Shaping a nanobody against a TRM112-like protein

The surface covered here is a patch of helices and neighboring loops on the multifunctional methyltransferase subunit TRM112-like protein of Protostomia. It mixes aromatic and aliphatic side chains with polar and charged ones, and the binder is a nanobody. Every structure and every effect on binding below is a computed prediction, not a measurement.

Target sequence: MKLLTHNFLSSRFLKNVTTGYPLKLTIEEKNVVEAEIDVNFLKNVMVKIDYAVLYEAAKSVGEDENLPSPNAIVDIDSLNEQQLKQLHRVLVCLDVVIGSLECPETGRIFPIRDGIPNLLVNEDEVS

Starting nanobody: QVQLQESGGGLVQAGGSLRLSCAASGNIFFIFIAGWYRQAPGKEREFVAAILGEDETAYADSVKGRFTISRDNAKNTVYLQMNSLKPEDTAVYYCASDTWEYWGQGTQVTVSS

In silico complex, binder last:
């Protein structure tokens, strides 16, 4: 699971859940798959994400060094090389291979196995 | 694992329209974030459009107002509606999912003047 994916996941489909966001991430295993930096992609995506949530997710997996401040407005064109590389790394290259996602309201836990978050639930769990 | 299959490419005259489709099979959670990239001969692959979460979209500046990305979750399919096509849009178009871990094999779009 990529941290960009985490930024858009919620448990709002569950009964008695209002927002279900962000999901609490716990990591057991991570991997890094290198990819070329796409500045145009980053510019267009960064305006859509909750950066504070991305920062905290990266921090929870030990990847917050060189990231822009969690309270900053991230402007891709104003980042230094280290900041740009780290932002690209946490959005695109870092993969949570084994871990879990937890609903912040109910505590319902969803496993991550082989980099795949499993949000499948029984029909009686959905509203 | 996710498998992606593009379709809908072809030859079209400038000013014309095409609709590309990207059908996903396997674990459908990975269609949640999907995008389109394109590569012209002798050029690097470039970002075209992405759908992010439920309703968030992002577009490259070169296609804003002409292209529309959409998703049909019931069909596990992502679409790219391409309007007002220009010769500069000629490329192989690739569908990608899960922050570009999974890629289709591409579909050729050729725009003649």
């Amino acid at each position: 699971m990529k941290l960009l994916t985490h930024n858009f996941l919620s448990s709002r489909f569950l009964k008695n859940v209002t927002t279900g966001y962000p999901l609490k991430l716990t990591i057991e295993e991570k991997n890094v798959v290198e990819a070329e930096i796409d500045v145009n992609f980053l510019k267009n995506v960064m305006v859509k994400i909750d950066y504070a949530v991305l920062y905290e997710a990266a921090k929870s997996v030990g990847e917050d060094e060189n990231l822009p401040s969690p309270n900053a407005i991230v402007d891709i064109d104003s980042l230094n090389e280290q900041q740009l590389k780290q932002l690209h790394r946490v959005l695109v290259c870092l993969d949570v291979v084994i871990g879990s996602l937890e609903c912040p309201e109910t505590g319902r836990i969803f496993p991550i196995r082989d980099g795949i978050p499993n949000l499948l639930v029984n029909e009686d769990e959905v509203s | 694992q996710v498998q992606l299959q593009e379709s809908g490419g072809g030859l079209v005259q400038a000013g014309g329209s095409l609709r590309l489709s990207c059908a996903a099979s396997g674990n459908i959670f990975f269609i949640f974030i999907a995008g389109w990239y394109r590569q012209a001969p002798g050029k690097e692959r470039e970002f075209v459009a992405a759908i992010l979460g439920e309703d968030e979209t992002a577009y490259a500046d070169s296609v804003k107002g002409r292209f529309t990305i959409s998703r049909d979750n019931a069909k596990n399919t992502v679409y790219l509606q391409m309007n007002s096509l220009k010769p500069e849009d000629t490329a192989v178009y690739y569908c990608a999912s899960d922050t570009w871990e999974y890629w289709g094999q591409g579909t050729q779009v050729t725009v003649s003047s």

Numbering runs sequentially along each chain and follows no antibody scheme. Each round mutates the incumbent, the best design so far, and is compared with it.

Round 1 makes F29→D in CDR1, where the phenylalanine rests on target N118 and L120. Predicted binding goes up, and the variant becomes the incumbent. D29 finds no steady partner, while framework F47 gains a backbone hydrogen bond to target D38. The aromatic contact appears dispensable, but the local contacts do not explain the gain.

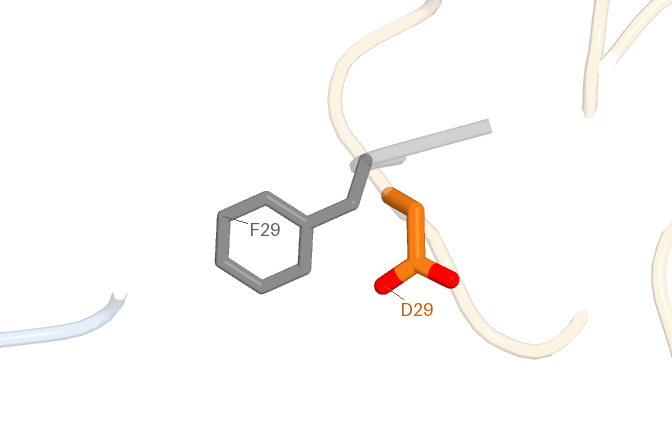
F29→D with the old binder laid onto the new pose, old side chain gray and new orange; target residues, blue in these close-ups, are too distant to be drawn. Throughout, dashed lines are the polar contacts of just the one model drawn; only those that persist from model to model count as bonds in the text.

Round 2 combines E56→W + T57→V + A58→R + Y59→Q in CDR2. E56 lies against target F8 and forms a salt bridge with K48, the T57 backbone hydrogen-bonds to K48, and A58 and the Y59 backbone meet target N44. The variant should bind far less tightly and is discarded. It has no reliable pose. Replacing an acid and adding an arginine near a target lysine may be unfavorable, though no single mutation can be blamed.

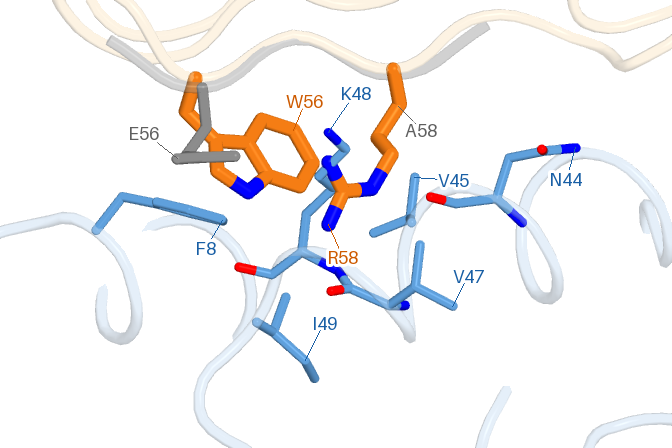
E56→W and A58→R laid onto the earlier pose, near target F8, N44 and K48.

Round 3 tries L52→Q + E56→P + A58→N + Y59→F. Alongside the CDR2 contacts just described, L52 nestles against target F8, V45 and K48. The binder is expected to bind much less tightly, so the incumbent stays. The model cannot place it with confidence. Possible costs include a polar amide among nonpolar neighbors and a proline that both constrains the backbone and removes the salt bridge.

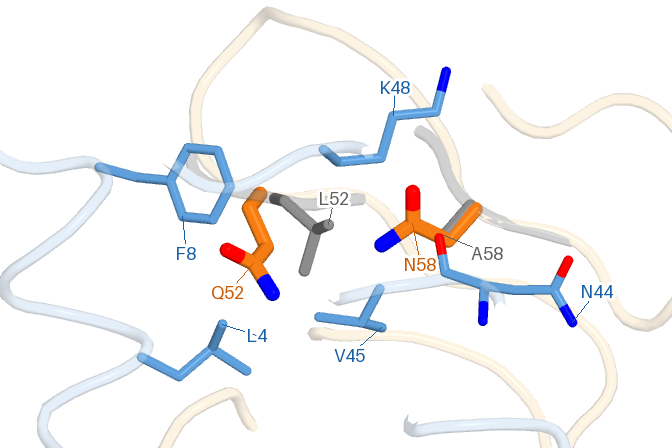
L52→Q and A58→N laid onto the earlier pose, near target F8, N44, V45 and K48.

Round 4 makes E56→Y alone, replacing the partner of target F8 and K48. The variant is predicted to be a far worse binder and is dropped. No dependable pose emerges. Tyrosine might pack against F8 but cannot supply a negative charge for K48, which suggests that the salt bridge matters and may partly explain the previous two rounds.

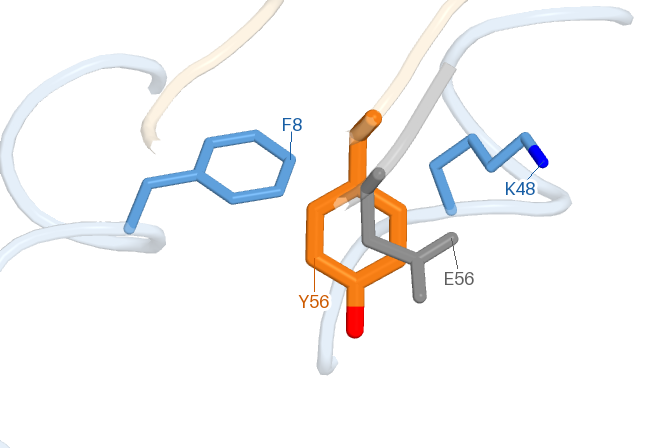
E56→Y beside target F8 and K48.

Round 5 tests F32→W in CDR1, whose phenylalanine touches target T5, F8 and L9. In the model, this strongly disfavors complex formation, and F32 stays. The variant's placement is uncertain, but the larger indole ring plausibly has too little room.

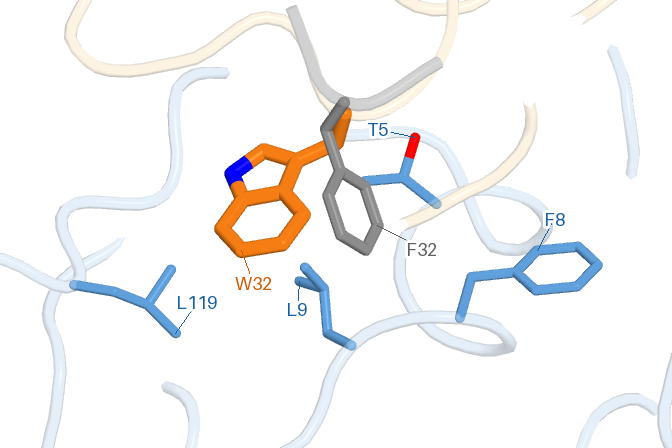
F32→W beside target T5, F8, L9 and L119.

Round 6 makes T99→V in CDR3. The threonine packs against target K2 and hydrogen-bonds to it through the backbone. Computed binding rises sharply, giving a new incumbent. V99 keeps both contacts and adds target L4, which binder I33 stops touching. Valine has nearly the shape of threonine with a methyl in place of the hydroxyl, so it probably suits this nonpolar spot without needing extra space.

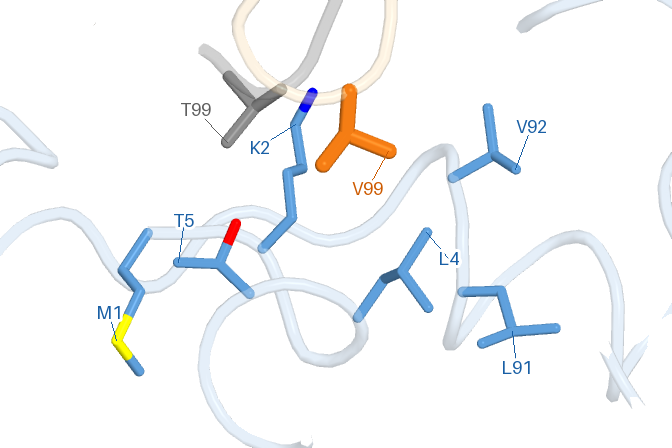
T99→V among target K2, L4, L91 and V92.

Round 7 introduces L52→M + G53→M + E54→Y + Y59→I. L52 contacts target F8, V45 and K48, G53 grazes F8, E54 forms a salt bridge with target R12, and the Y59 backbone bonds to N44. This variant should bind far more weakly and is set aside. It yields no trustworthy pose. Crowding at position 53 and the missing charge pair are both candidate causes.

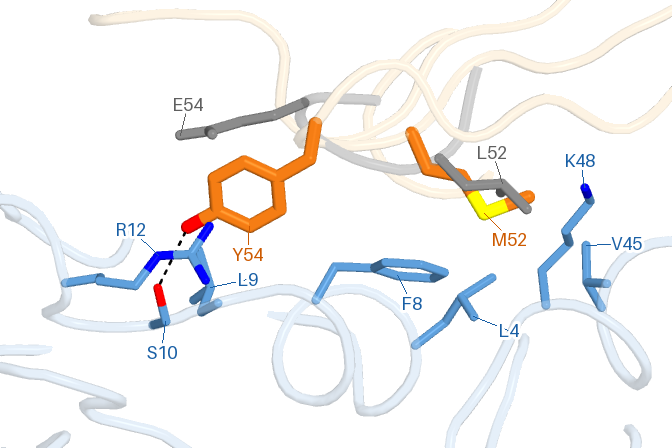
L52→M and E54→Y near target F8, R12, V45 and K48.

Round 8 spans all three CDRs with D29→Y + T57→Q + Y59→L + D98→I. D29 and D98 only brush target P117 and K2, respectively, while T57 and Y59 make their backbone bonds to K48 and N44. Much weaker binding is expected, and the incumbent stands. Y29 reaches target L9 and binder I33 regains L4, but Q57, L59 and I98 merely skim the target. Both backbone bonds disappear, as do those from binder F47 to target D38 and binder K64 to target N44. The new packing seemingly cannot repay these losses.

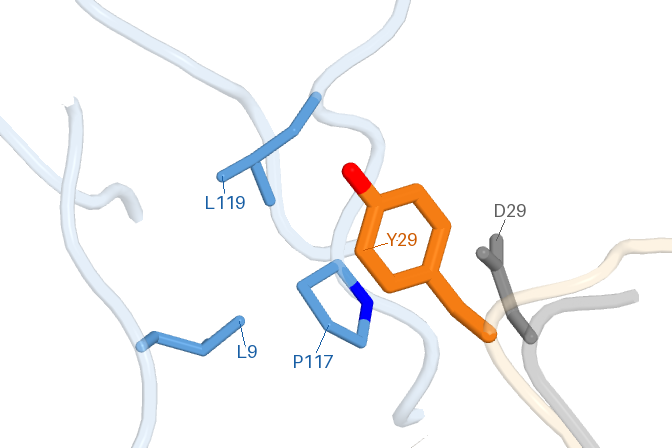
D29→Y near target L9, P117 and L119.

Round 9 combines I31→N + F32→G + I33→V + E101→Q. I31 has no steady contact, F32 covers target T5, F8 and L9, I33 touches T5, and E101 in CDR3 sits near the like charge of target D95. The variant is a better binder in the prediction, and all four mutations carry forward.

N31 now meets target L9, G32 just grazes T5, and binder V33 packs against L4. Q101 hydrogen-bonds to target K2 and touches target V33. Binder N27 gains target I116, and framework Y37 packs against and hydrogen-bonds to target D38, although the F47 and K64 hydrogen bonds are lost. A slimmer CDR1 and relief of charge repulsion could each help, but their shares cannot be separated.

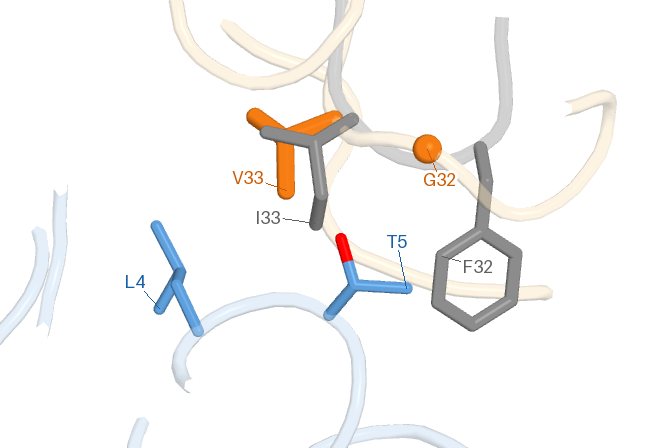
F32→G and I33→V near target L4 and T5, with the old binder laid onto the new pose.

Round 10 makes V99→L, where the valine now touches target K2, L4 and V92. The modelled change disfavors complex formation, so valine stays. Leucine keeps those partners and adds target F41, yet Y37 loses its packing on D38 and Q101 its bond to K2. The longer side chain may nudge its neighbors out of place, so an added contact need not be a net gain.

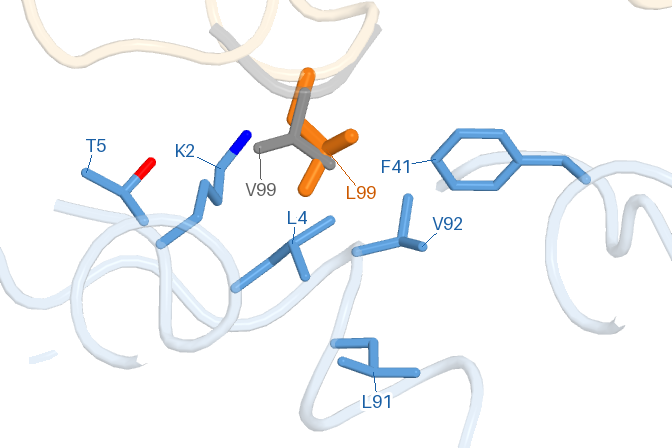
V99→L among target K2, L4, F41 and V92.

Round 11 tests D98→W, at a residue whose backbone hydrogen-bonds to target K2. Predicted binding falls steeply, and the mutation is rejected. With no confident placement, the cause is unclear. A large nonpolar side chain may disturb the loop shape that presents this backbone to the target.

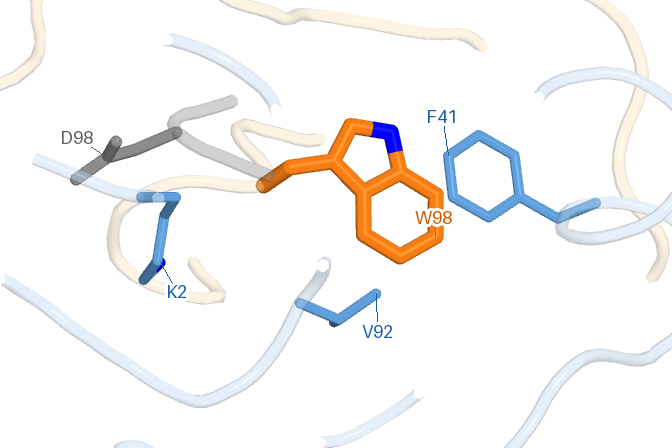
D98→W laid onto the earlier pose, near target K2, F41 and V92.

Round 12 makes A50→L in CDR2, where the alanine hardly reaches target F41. The variant should bind much less tightly, so A50 is retained. Leucine does pack against F41, binder V33 gains target T5, and binder F47 and D61 engage target N40. However, N31 leaves target L9 and Y37 loses both contacts with D38. The added bulk appears to shift how the nanobody sits.

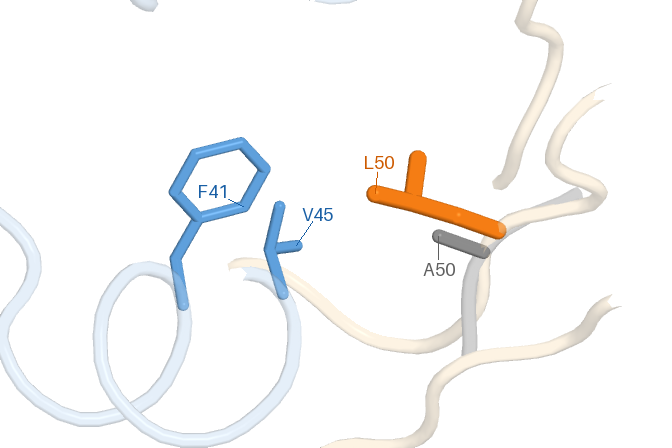
A50→L beside target F41 and V45.

Round 13 joins D29→N + G32→A + G53→E + E56→Y. D29 now rests on target I116, the two glycines lightly touch T5 and F8, and E56 meets F8 and K48. The binder is expected to hold far less tightly and is not kept. Its pose is unresolved. E56→Y was strongly unfavorable alone in round 4 and could account for this, so little is learned about the other three.

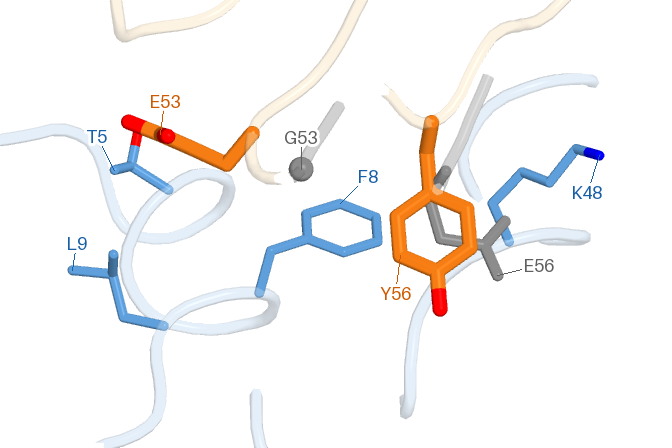
E56→Y and G53→E near target T5, F8, L9 and K48.

Round 14 makes V99→A, shortening the side chain that meets target K2, L4 and V92. The variant is computed to be a far worse binder and is discarded. Alanine retains only K2, and packing by binder N27, N31 and Y37 also lapses. Position 99 thus seems to select for both size and chemistry: alanine is too small, leucine too long and threonine too polar.

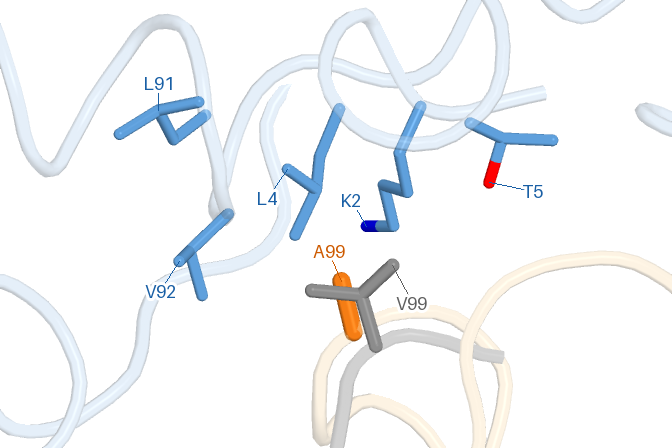
V99→A among target K2, L4, L91 and V92.

Round 15 tests A58→Y, where the alanine lies against target N44. This seems, in the model, to disfavor complex formation strongly, and alanine remains. Y58 packs against N44 and hydrogen-bonds to it, and E56 gains packing on target K48. Yet the N31 and Y37 contacts vanish as in round 12, suggesting that a large residue here also unseats distant parts of the interface.

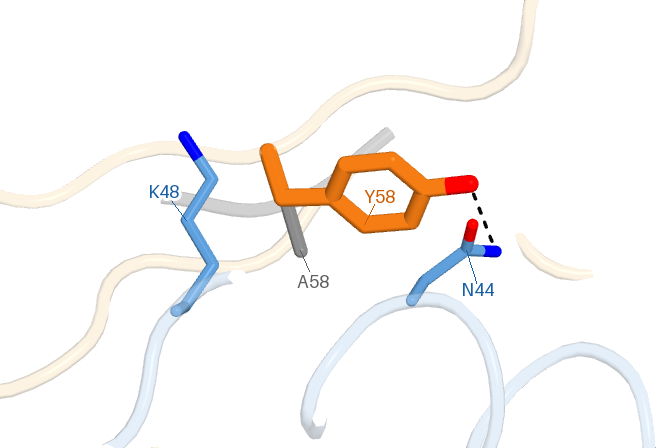
A58→Y beside target N44 and K48.

Round 16 makes L52→I, where the leucine touches target F8 and K48. Predicted binding goes down, and the incumbent holds. Isoleucine keeps F8 but loses K48, and V99 loses target L4. The two side chains are isomers, so the likely cause is shape: isoleucine branches closer to the backbone.

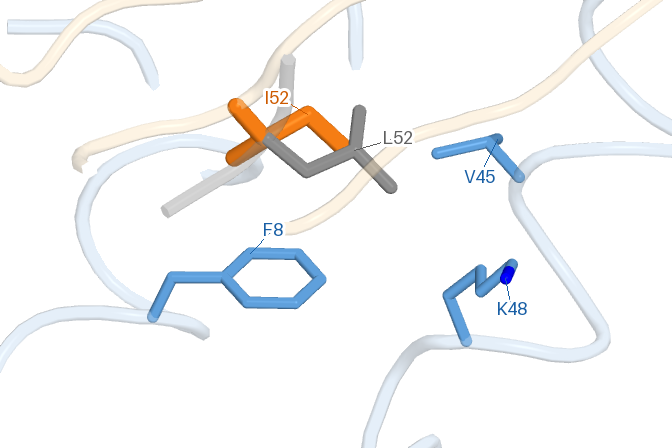
L52→I beside target F8, V45 and K48.

The best design is the round 9 incumbent, carrying F29→D + I31→N + F32→G + I33→V + T99→V + E101→Q. It is predicted to bind far better than the starting nanobody, with a confidently modelled interface.

Final nanobody: QVQLQESGGGLVQAGGSLRLSCAASGNIDFNGVAGWYRQAPGKEREFVAAILGEDETAYADSVKGRFTISRDNAKNTVYLQMNSLKPEDTAVYYCASDVWQYWGQGTQVTVSS

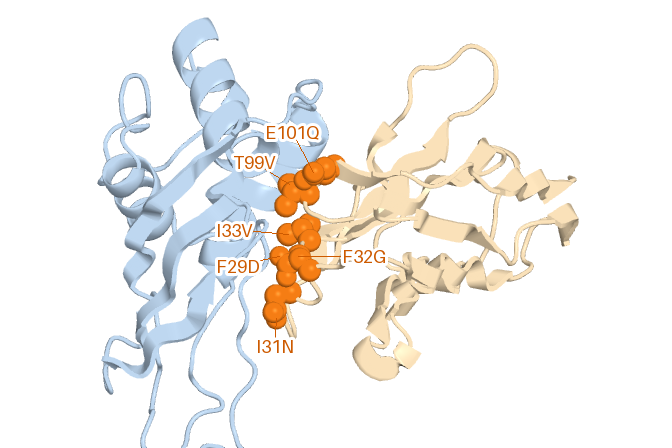
The final complex, with the target pale blue, the binder pale orange and side chains that differ from the start as orange spheres.

Against this target, the predictions favor close fit over added bulk. Target K2, L4 and V92 are best met by valine at binder position 99, flanked by the backbone bond of D98 and by W100 on target F41. Target F8 and K48 call for leucine at 52 and an acid at 56, with the T57 backbone bonded to K48. Small alanines are favored at 50 and 58, and framework F47 and Y37 complete the contact with target F41, N44 and D38. Aspartate is preferred to phenylalanine at 29, while the slimmer CDR1 and neutral Q101 are supported only as a group.

The predictions argue against tryptophan at 32 or 98, removing the acid at 56, and rewriting several CDR2 residues at once. They also warn against larger side chains that win one local contact at the expense of others across the interface.